A nanobody against the transcriptional regulator ImmR

The target, ImmR from Bacillota: MNILGKRIKQLREENHLNQIELAKTLNISNTTLSQYETGQRVPSDDVKIKICKIFNVTLDYLLGVSETRNYETETIAAHHDGEEFTNEELEEIEAFKEFVKSRRNK

The starting nanobody, the binder: QVQLQESGGGLVQPGGSLRLSCAASGSDFTLYEMGWYRQVPGKERELVATIKIAGNARFADSARGRFTISRGNAKNTVYLQMNNLKPEDTAVYYCWSELLTDTGSGTWGQGTQVTVSS

Predicted starting complex, target first:
């Protein structure tokens, strides 16, 4: 079991990216990313650094040396769309607001 | 080429709330950092808030605690929820994005007016 590939996949899924999206962001092929995630290929140091930057993790975490992702203080007001509301949920909230307003005149 | 379109601006009373939305088009990859700047006529654009792919964010002191920021990575969208608005928050709000590189290839939207007055 390749811990590097497993953590790449975990970070990608937690941040709601499919392989095609992450591969394009890294400027690599979808096949290459798949091989990284399965452990069939080891990414270069440059790619590892980009992954750390994208997912806000230390290289030690990515390589399995540490269980700690990073040492930053959590941001109180910042939310990833999968952790609070998705775009679709926000659209529904707005639609619900308009529905409620439309009923108050009746 | 990346294009950014803002929506959600308008007129609101002091203490009120607005939600700004921005969607990117023209990119088939996820934008590394997205966010909001604002500009009062005669002054430089100033940071309001930005957010990266992993959800880590940066806020101007004036926004901290009153505004929240979120993003949709799959659709390259970013949202700014502004609460407890004050007259000094009146400005044109610009969506902004930057690529993964350090070269400063940032992109700006056309802006949306937010006016806070009684």
């Amino acid at each position: 079991m390749n811990i590097l590939g497993k953590r790449i996949k975990q970070l990608r899924e937690e941040n709601h990216l499919n392989q095609i999206e992450l591969a394009k962001t890294l400027n690599i092929s979808n096949t290459t990313l798949s091989q990284y995630e399965t452990g069939q290929r080891v990414p270069s140091d440059d790619v590892k650094i980009k992954i750390c930057k994208i997912f806000n993790v230390t290289l030690d975490y990515l390589l399995g040396v540490s269980e700690t992702r990073n040492y930053e203080t959590e941001t109180i007001a910042a939310h990833h769309d999968g952790e609070e509301f998705t775009n679709e949920e926000l659209e529904e909230i707005e639609a619900f607001k308009e529905f409620v307003k439309s009923r108050r005149n009746k | 080429q990346v294009q950014l379109q803002e929506s959600g601006g308008g007129l609101v009373q002091p203490g009120g709330s607005l939600r700004l939305s921005c969607a990117a088009s023209g990119s088939d990859f996820t934008l590394y950092e997205m966010g909001w700047y604002r500009q009062v006529p005669g002054k430089e654009r100033e940071l309001v808030a930005t957010i990266k792919i992993a959800g880590n964010a940066r806020f101007a002191d004036s926004a901290r605690g009153r505004f929240t920021i979120s993003r949709g990575n799959a659709k390259n969208t970013v949202y700014l929820q502004m609460n407890n608005l004050k007259p000094e928050d009146t400005a044109v709000y610009y969506c902004w994005s930057e690529l993964l590189t350090d070269t400063g290839s940032g992109t700006w939207g056309q802006g949306t007016q937010v006016t806070v007055s009684s």

The site lay mainly on two helical stretches of the target, one around E21, K24 and T25, the other around K50, K53, I54 and F55, with nearby N15, L17 and N56. The binder's CDR1 reached both stretches, while CDR2 and CDR3 met the second. Residues are numbered sequentially along each chain, without an antibody numbering scheme. All structures and outcomes here were computed, and none was measured. Each mutant was built on the running best, initially the starting nanobody, and compared with it.

1. The first mutant was F29->Y, in CDR1, where the phenylalanine lay against the target's K24. Computed binding went down sharply. No reliable pose emerged, so the contacts could not show why an added hydroxyl mattered so much.

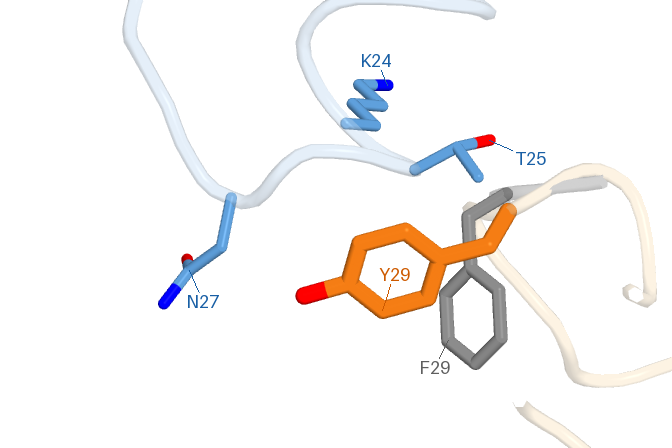
F29->Y near target K24, T25 and N27, with the old side chain gray, the new one orange and the target's residues blue. Only one of the repeated predictions is pictured each time, with dashes for its possible hydrogen bonds; the text follows the consensus of the predictions, so the two can differ.

2. Next came A54->L + A57->T + D102->S. In CDR2, A54 rested on target F55 and A57 grazed target T75, while D102 in CDR3 brushed target K53. The mutant was inferior by the score. It adopted a different pose, with L54 against the target's N15, I54 and F55, S102 hydrogen-bonded to target D46, and T57 without a steady partner. The new contacts apparently did not make up for the rearrangement.

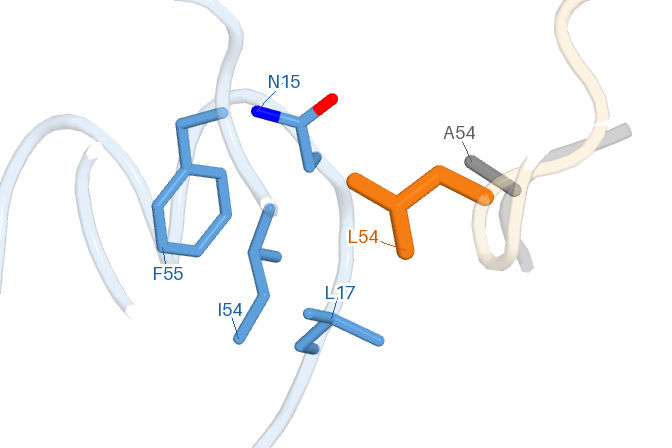
A54->L among target N15, L17, I54 and F55, with the old binder overlaid on the new pose.

3. A57->L enlarged the CDR2 alanine that skimmed target T75. This was predicted to destabilize the complex severely. The binder had no convincing placement, which so marginal a contact did little to explain.

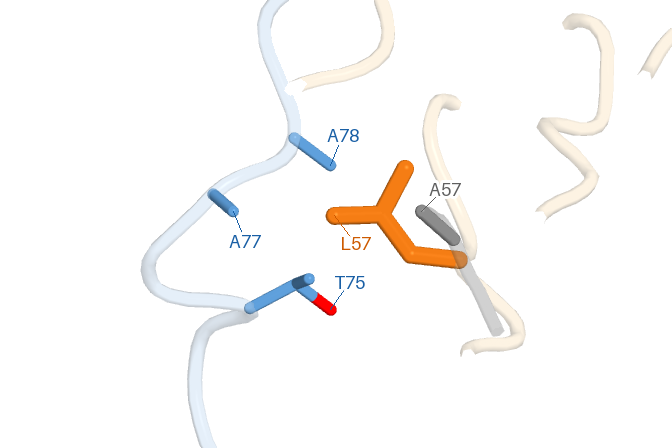
A57->L near target T75, A77 and A78, overlaid on the earlier pose.

4. D28->Y + F59->Y + L100->V touched every CDR. D28 formed a salt bridge with target K24, F59 leaned on target T75, and L100 lay against the target's K50, K53 and I54. The mutant was expected to reduce affinity greatly, and its pose was uncertain. Losing the charge pair or shortening the side chain at 100 could each have contributed.

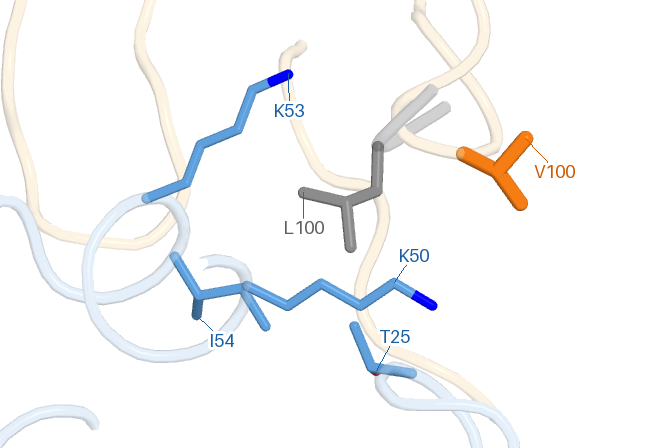
L100->V facing target T25, K50, K53 and I54, overlaid on the earlier pose.

5. I51->L moved a side-chain branch in a CDR2 residue with no lasting target contact. The mutant was far inferior by the score. It gave no trustworthy pose; perhaps the isoleucine supported the loop from within.

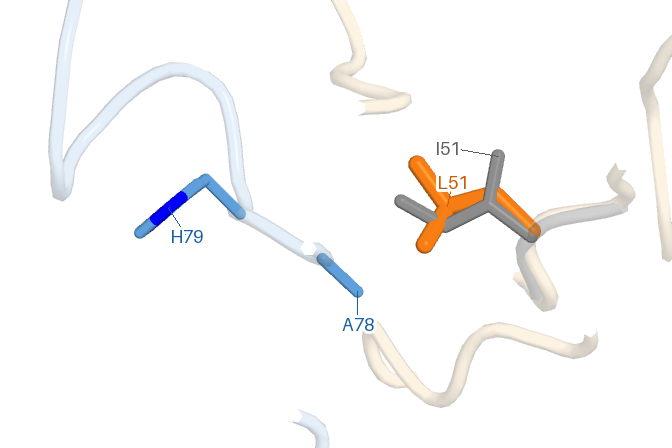
I51->L with target A78 and H79, overlaid on the earlier pose.

6. T30->L replaced a CDR1 threonine that touched target L17 and hydrogen-bonded through its backbone to target T25. Computed binding fell steeply, and the pose became unreliable. Threonine branches at the beta carbon, next to the backbone, whereas leucine branches farther out, a shape that may have fitted poorly here.

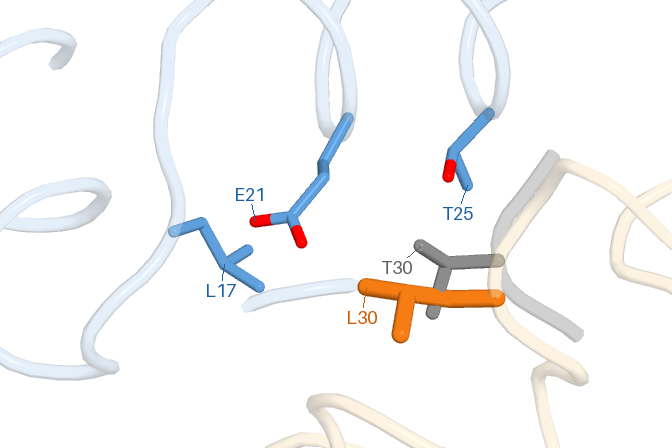
T30->L beside target L17, E21 and T25.

7. In D28->G + Y32->F + F59->S, the original residues supplied the salt bridge to target K24, CDR1 packing on target K53 and I54, and contact with target T75, respectively. The combination was predicted to destabilize the complex strongly. No dependable pose remained, and the loss of a charge, a hydroxyl and a ring could not be weighed separately.

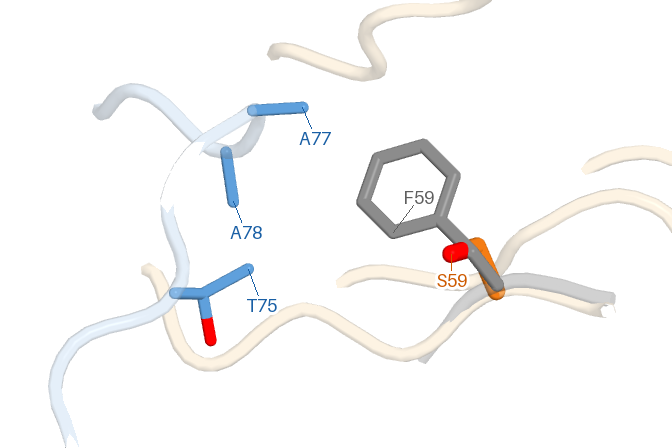
F59->S near target T75, A77 and A78, overlaid on the earlier pose.

8. I53->H altered the CDR2 residue that sat against target I54. A large reduction in affinity was expected, and the binder found no clear position. A polar imidazole was probably a poor partner for the target's aliphatic side chain.

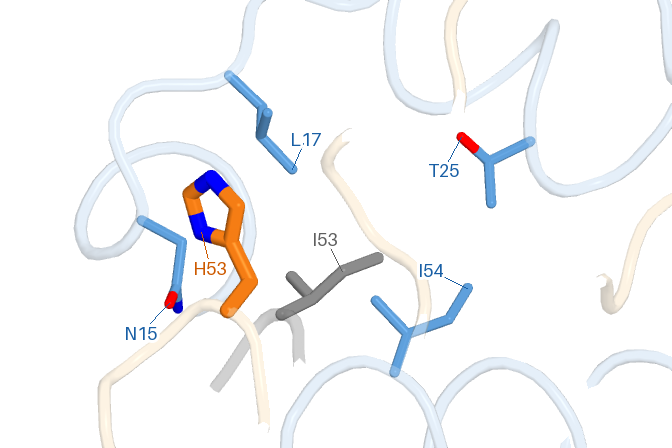
I53->H among target N15, L17, T25 and I54.

9. F59->H put a smaller, more polar ring where the CDR2 phenylalanine met target T75. By the score, this was markedly inferior. The pose was unresolved, though the result suggested that the starting design relied on the phenyl ring.

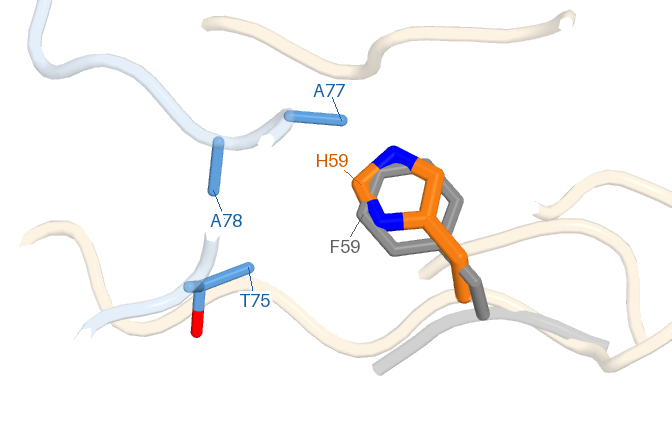
F59->H near target T75, A77 and A78, overlaid on the earlier pose.

10. A54->L was now tried alone, at the alanine resting on target F55. Computed binding dropped a long way, with no credible pose. Leucine may have been too bulky for the original arrangement, which would fit the different pose of mutant 2.

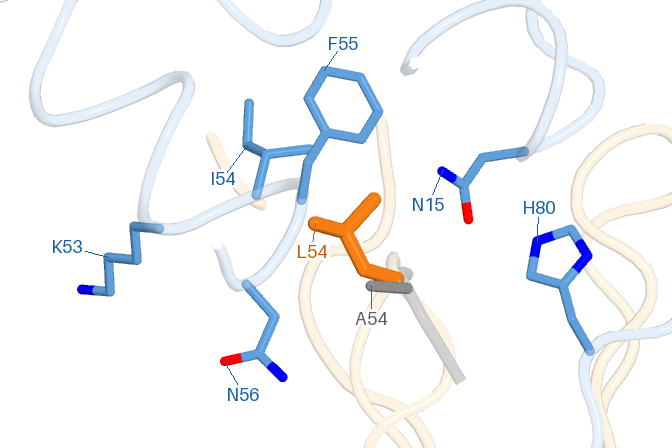
A54->L near target I54, F55 and N56, overlaid on the earlier pose.

11. F29->I + I51->Y + F59->M changed the phenylalanines touching target K24 and T75, along with an isoleucine that had no steady partner. The mutant was expected to reduce affinity substantially. It could not be placed with confidence, and no single substitution could be blamed.

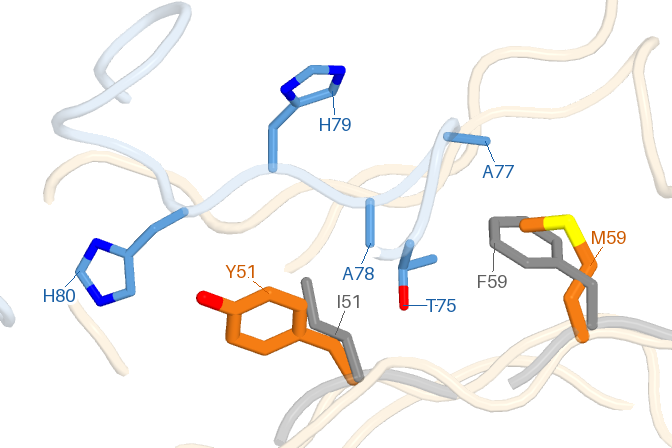
F59->M + I51->Y near target T75, A78 and H79, overlaid on the earlier pose.

12. F29->L exchanged the ring beside target K24 for an aliphatic side chain. This was predicted to destabilize the complex badly. The pose was again doubtful, so hydrophobicity alone seemed insufficient at this position.

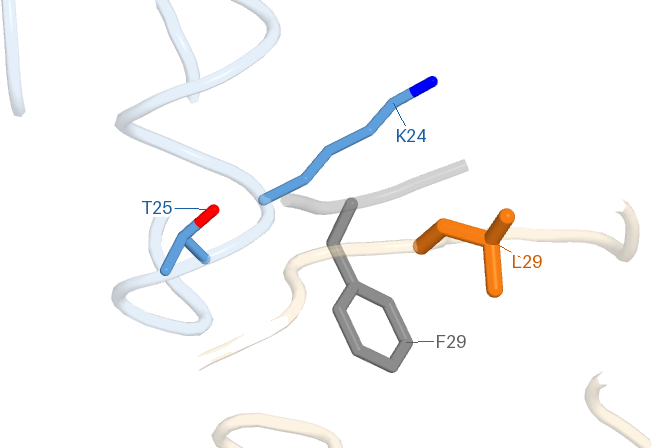
F29->L beside target K24 and T25, overlaid on the earlier pose.

13. D102->G removed the CDR3 aspartate that only brushed target K53. Computed binding went down heavily, without a reliable pose. That faint contact hardly accounted for it, although lost charge attraction or a floppier loop might have.

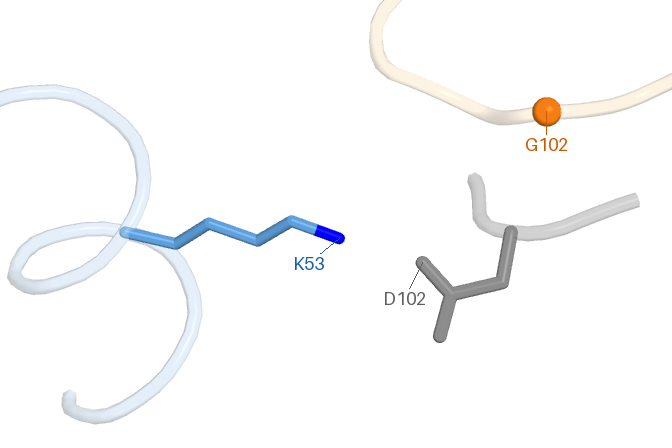
D102->G near target K53, overlaid on the earlier pose.

14. Y32->R replaced the CDR1 ring lying across target K53 and I54. The mutant was greatly inferior by the score and had no settled pose. Arginine gave up aromatic packing and brought positive charge toward a lysine, both plausible costs.

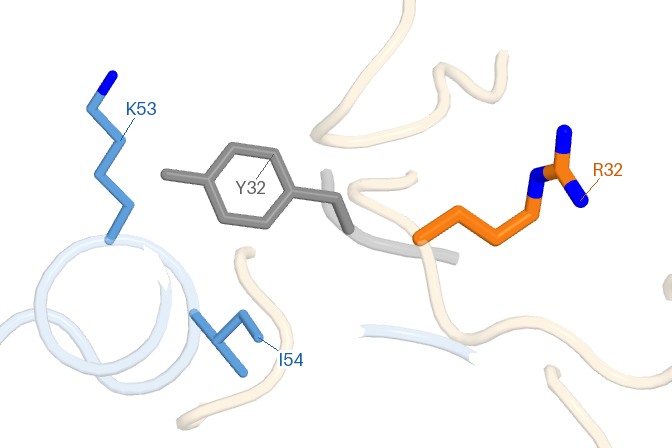
Y32->R facing target K53 and I54.

15. F29->Q put a flexible amide in place of the ring against target K24. It was expected to enhance affinity, and became the running best. The pose shifted, Q29 settled against target T25, and the binder's D28 lost its salt bridge to target K24. Since tyrosine and leucine had fared poorly, a slender polar side chain may have suited this polar helix surface, though the contacts alone did not explain the gain.

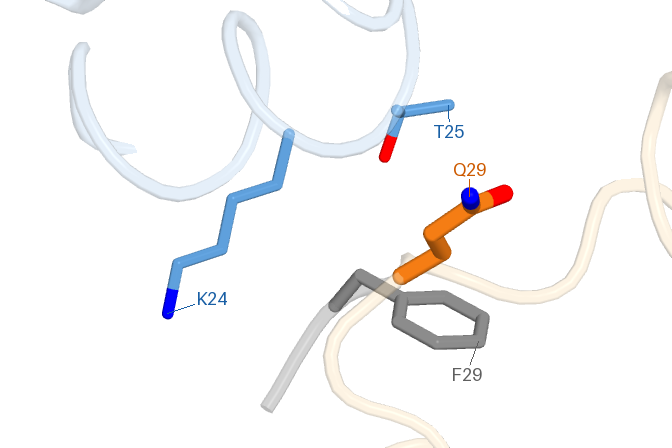
F29->Q beside target K24 and T25.

16. T30->I + L31->I + L100->F was built on the Q29 design. T30 had touched target L17 and T25, its CDR1 neighbor L31 had no steady contact, and L100 had met target K50, K53 and I54. The mutant was predicted to stabilize the complex and became the running best. In a shifted pose, I30 kept the backbone hydrogen bond to target T25 and packed against the target's L17, E21, L22 and T25. F100 added target T25 to leucine's partners, while I31 still had none. The binder's D28 regained its salt bridge, its Y32 hydrogen-bonded to the backbone of target K53, and its I53 reached target L17, although framework N73 lost a hydrogen bond to target H80. Broader nonpolar packing probably helped, and isoleucine, unlike leucine, kept threonine's beta branch. No substitution was tested alone, so the credit belonged to the set.

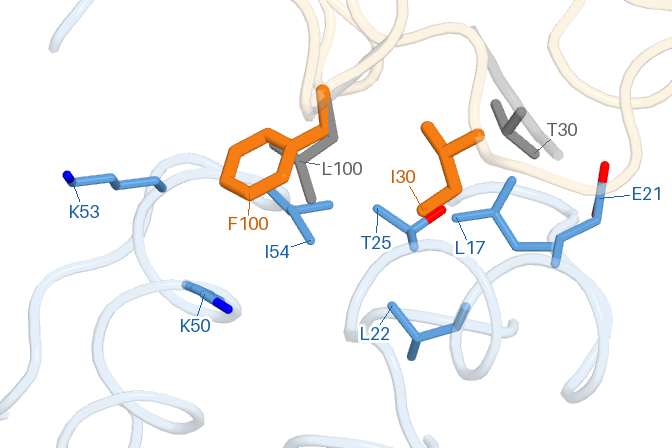
T30->I + L100->F with target L17, E21, L22, T25, K50, K53 and I54, with the old binder overlaid on the new pose.

17. D28->G + F59->L + F100->R changed the salt-bridge partner of target K24, a phenylalanine by now without steady contact, and the ring against target T25, K50, K53 and I54. Computed binding declined drastically, and no pose was convincing. Arginine near the target's lysines and the missing aspartate were both possible causes.

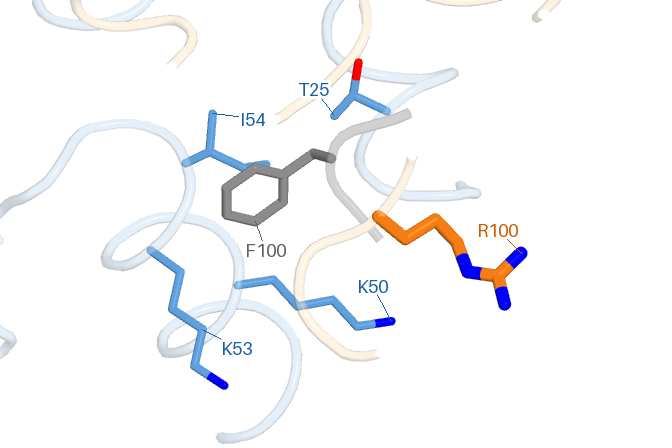
F100->R facing target T25, K50, K53 and I54.

18. D28->G + K52->V + A57->H removed the aspartate paired with target K24 and changed CDR2, where K52 had no steady partner and A57 grazed target E74. The mutant was far inferior by the score. The pose shifted and G28 scarcely reached the target. V52 met target F85, H57 hydrogen-bonded to the backbone of target E83, E84 and F85, and the binder's E33 paired with target K97. These contacts beyond the main site apparently could not offset the losses.

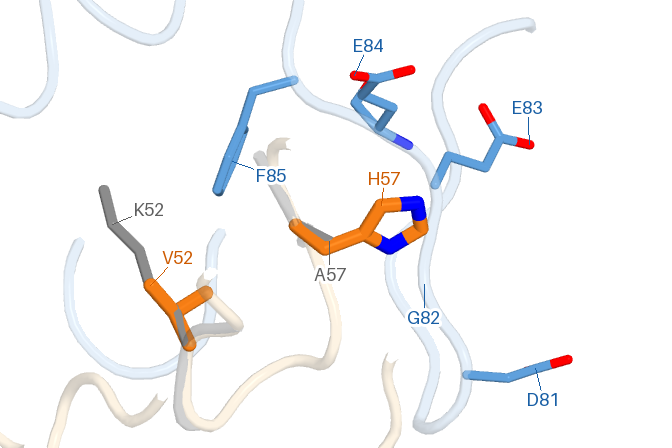
A57->H + K52->V near target E83, E84 and F85, with the old binder overlaid on the new pose.

19. T101->D added a negative charge in CDR3, where threonine skimmed target T25. Computed binding was essentially unchanged, and the running best stayed. The pose shifted, but D101 only brushed target K50, probably too loosely to gain from the opposite charge.

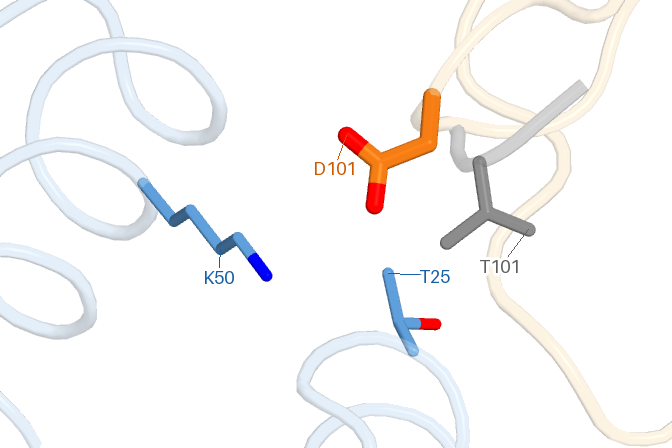
T101->D near target T25 and K50.

The best design overall was mutant 16, carrying F29->Q + T30->I + L31->I + L100->F. It was far superior to the start by the score, and its interface was predicted with confidence.

Its sequence: QVQLQESGGGLVQPGGSLRLSCAASGSDQIIYEMGWYRQVPGKERELVATIKIAGNARFADSARGRFTISRGNAKNTVYLQMNNLKPEDTAVYYCWSELFTDTGSGTWGQGTQVTVSS

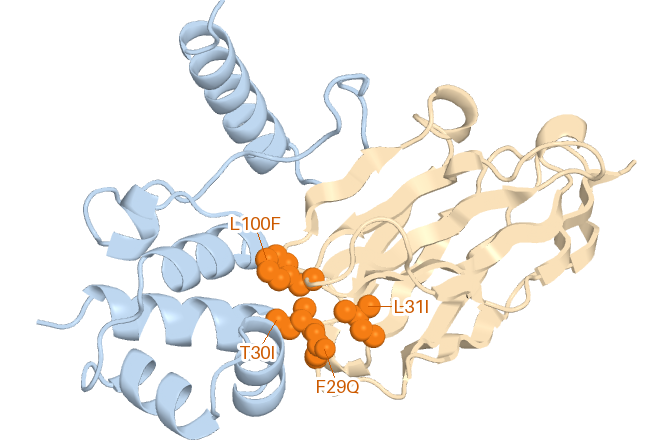
The whole final complex, with the target pale blue, the binder pale orange and the side chains that differ from the start as orange spheres.

The predictions favored a binder that bridged both helical stretches. On the first, they favored polar Q29, finally resting on target K24, and beta-branched I30 against target L17, E21, L22 and T25. Acidic D28 paired with target K24; every mutant replacing it fared poorly, though always alongside other substitutions, and mutant 15 improved without the bridge. On the second, they favored aromatic Y32 and F100 over target K53 and I54, aliphatic I53 against target L17 and I54, and small A54 on target F55. The binder's N56 touched the target's N56, and framework N73 hydrogen-bonded to the backbone of target N15.

The predictions disfavored arginine facing the target's lysines, histidine at binder position 53, tyrosine or leucine at 29, and leucine at 30 or 54. They also argued for caution with the binder's I51, A57, F59 and D102, where single substitutions in the starting design were costly despite peripheral contacts or none.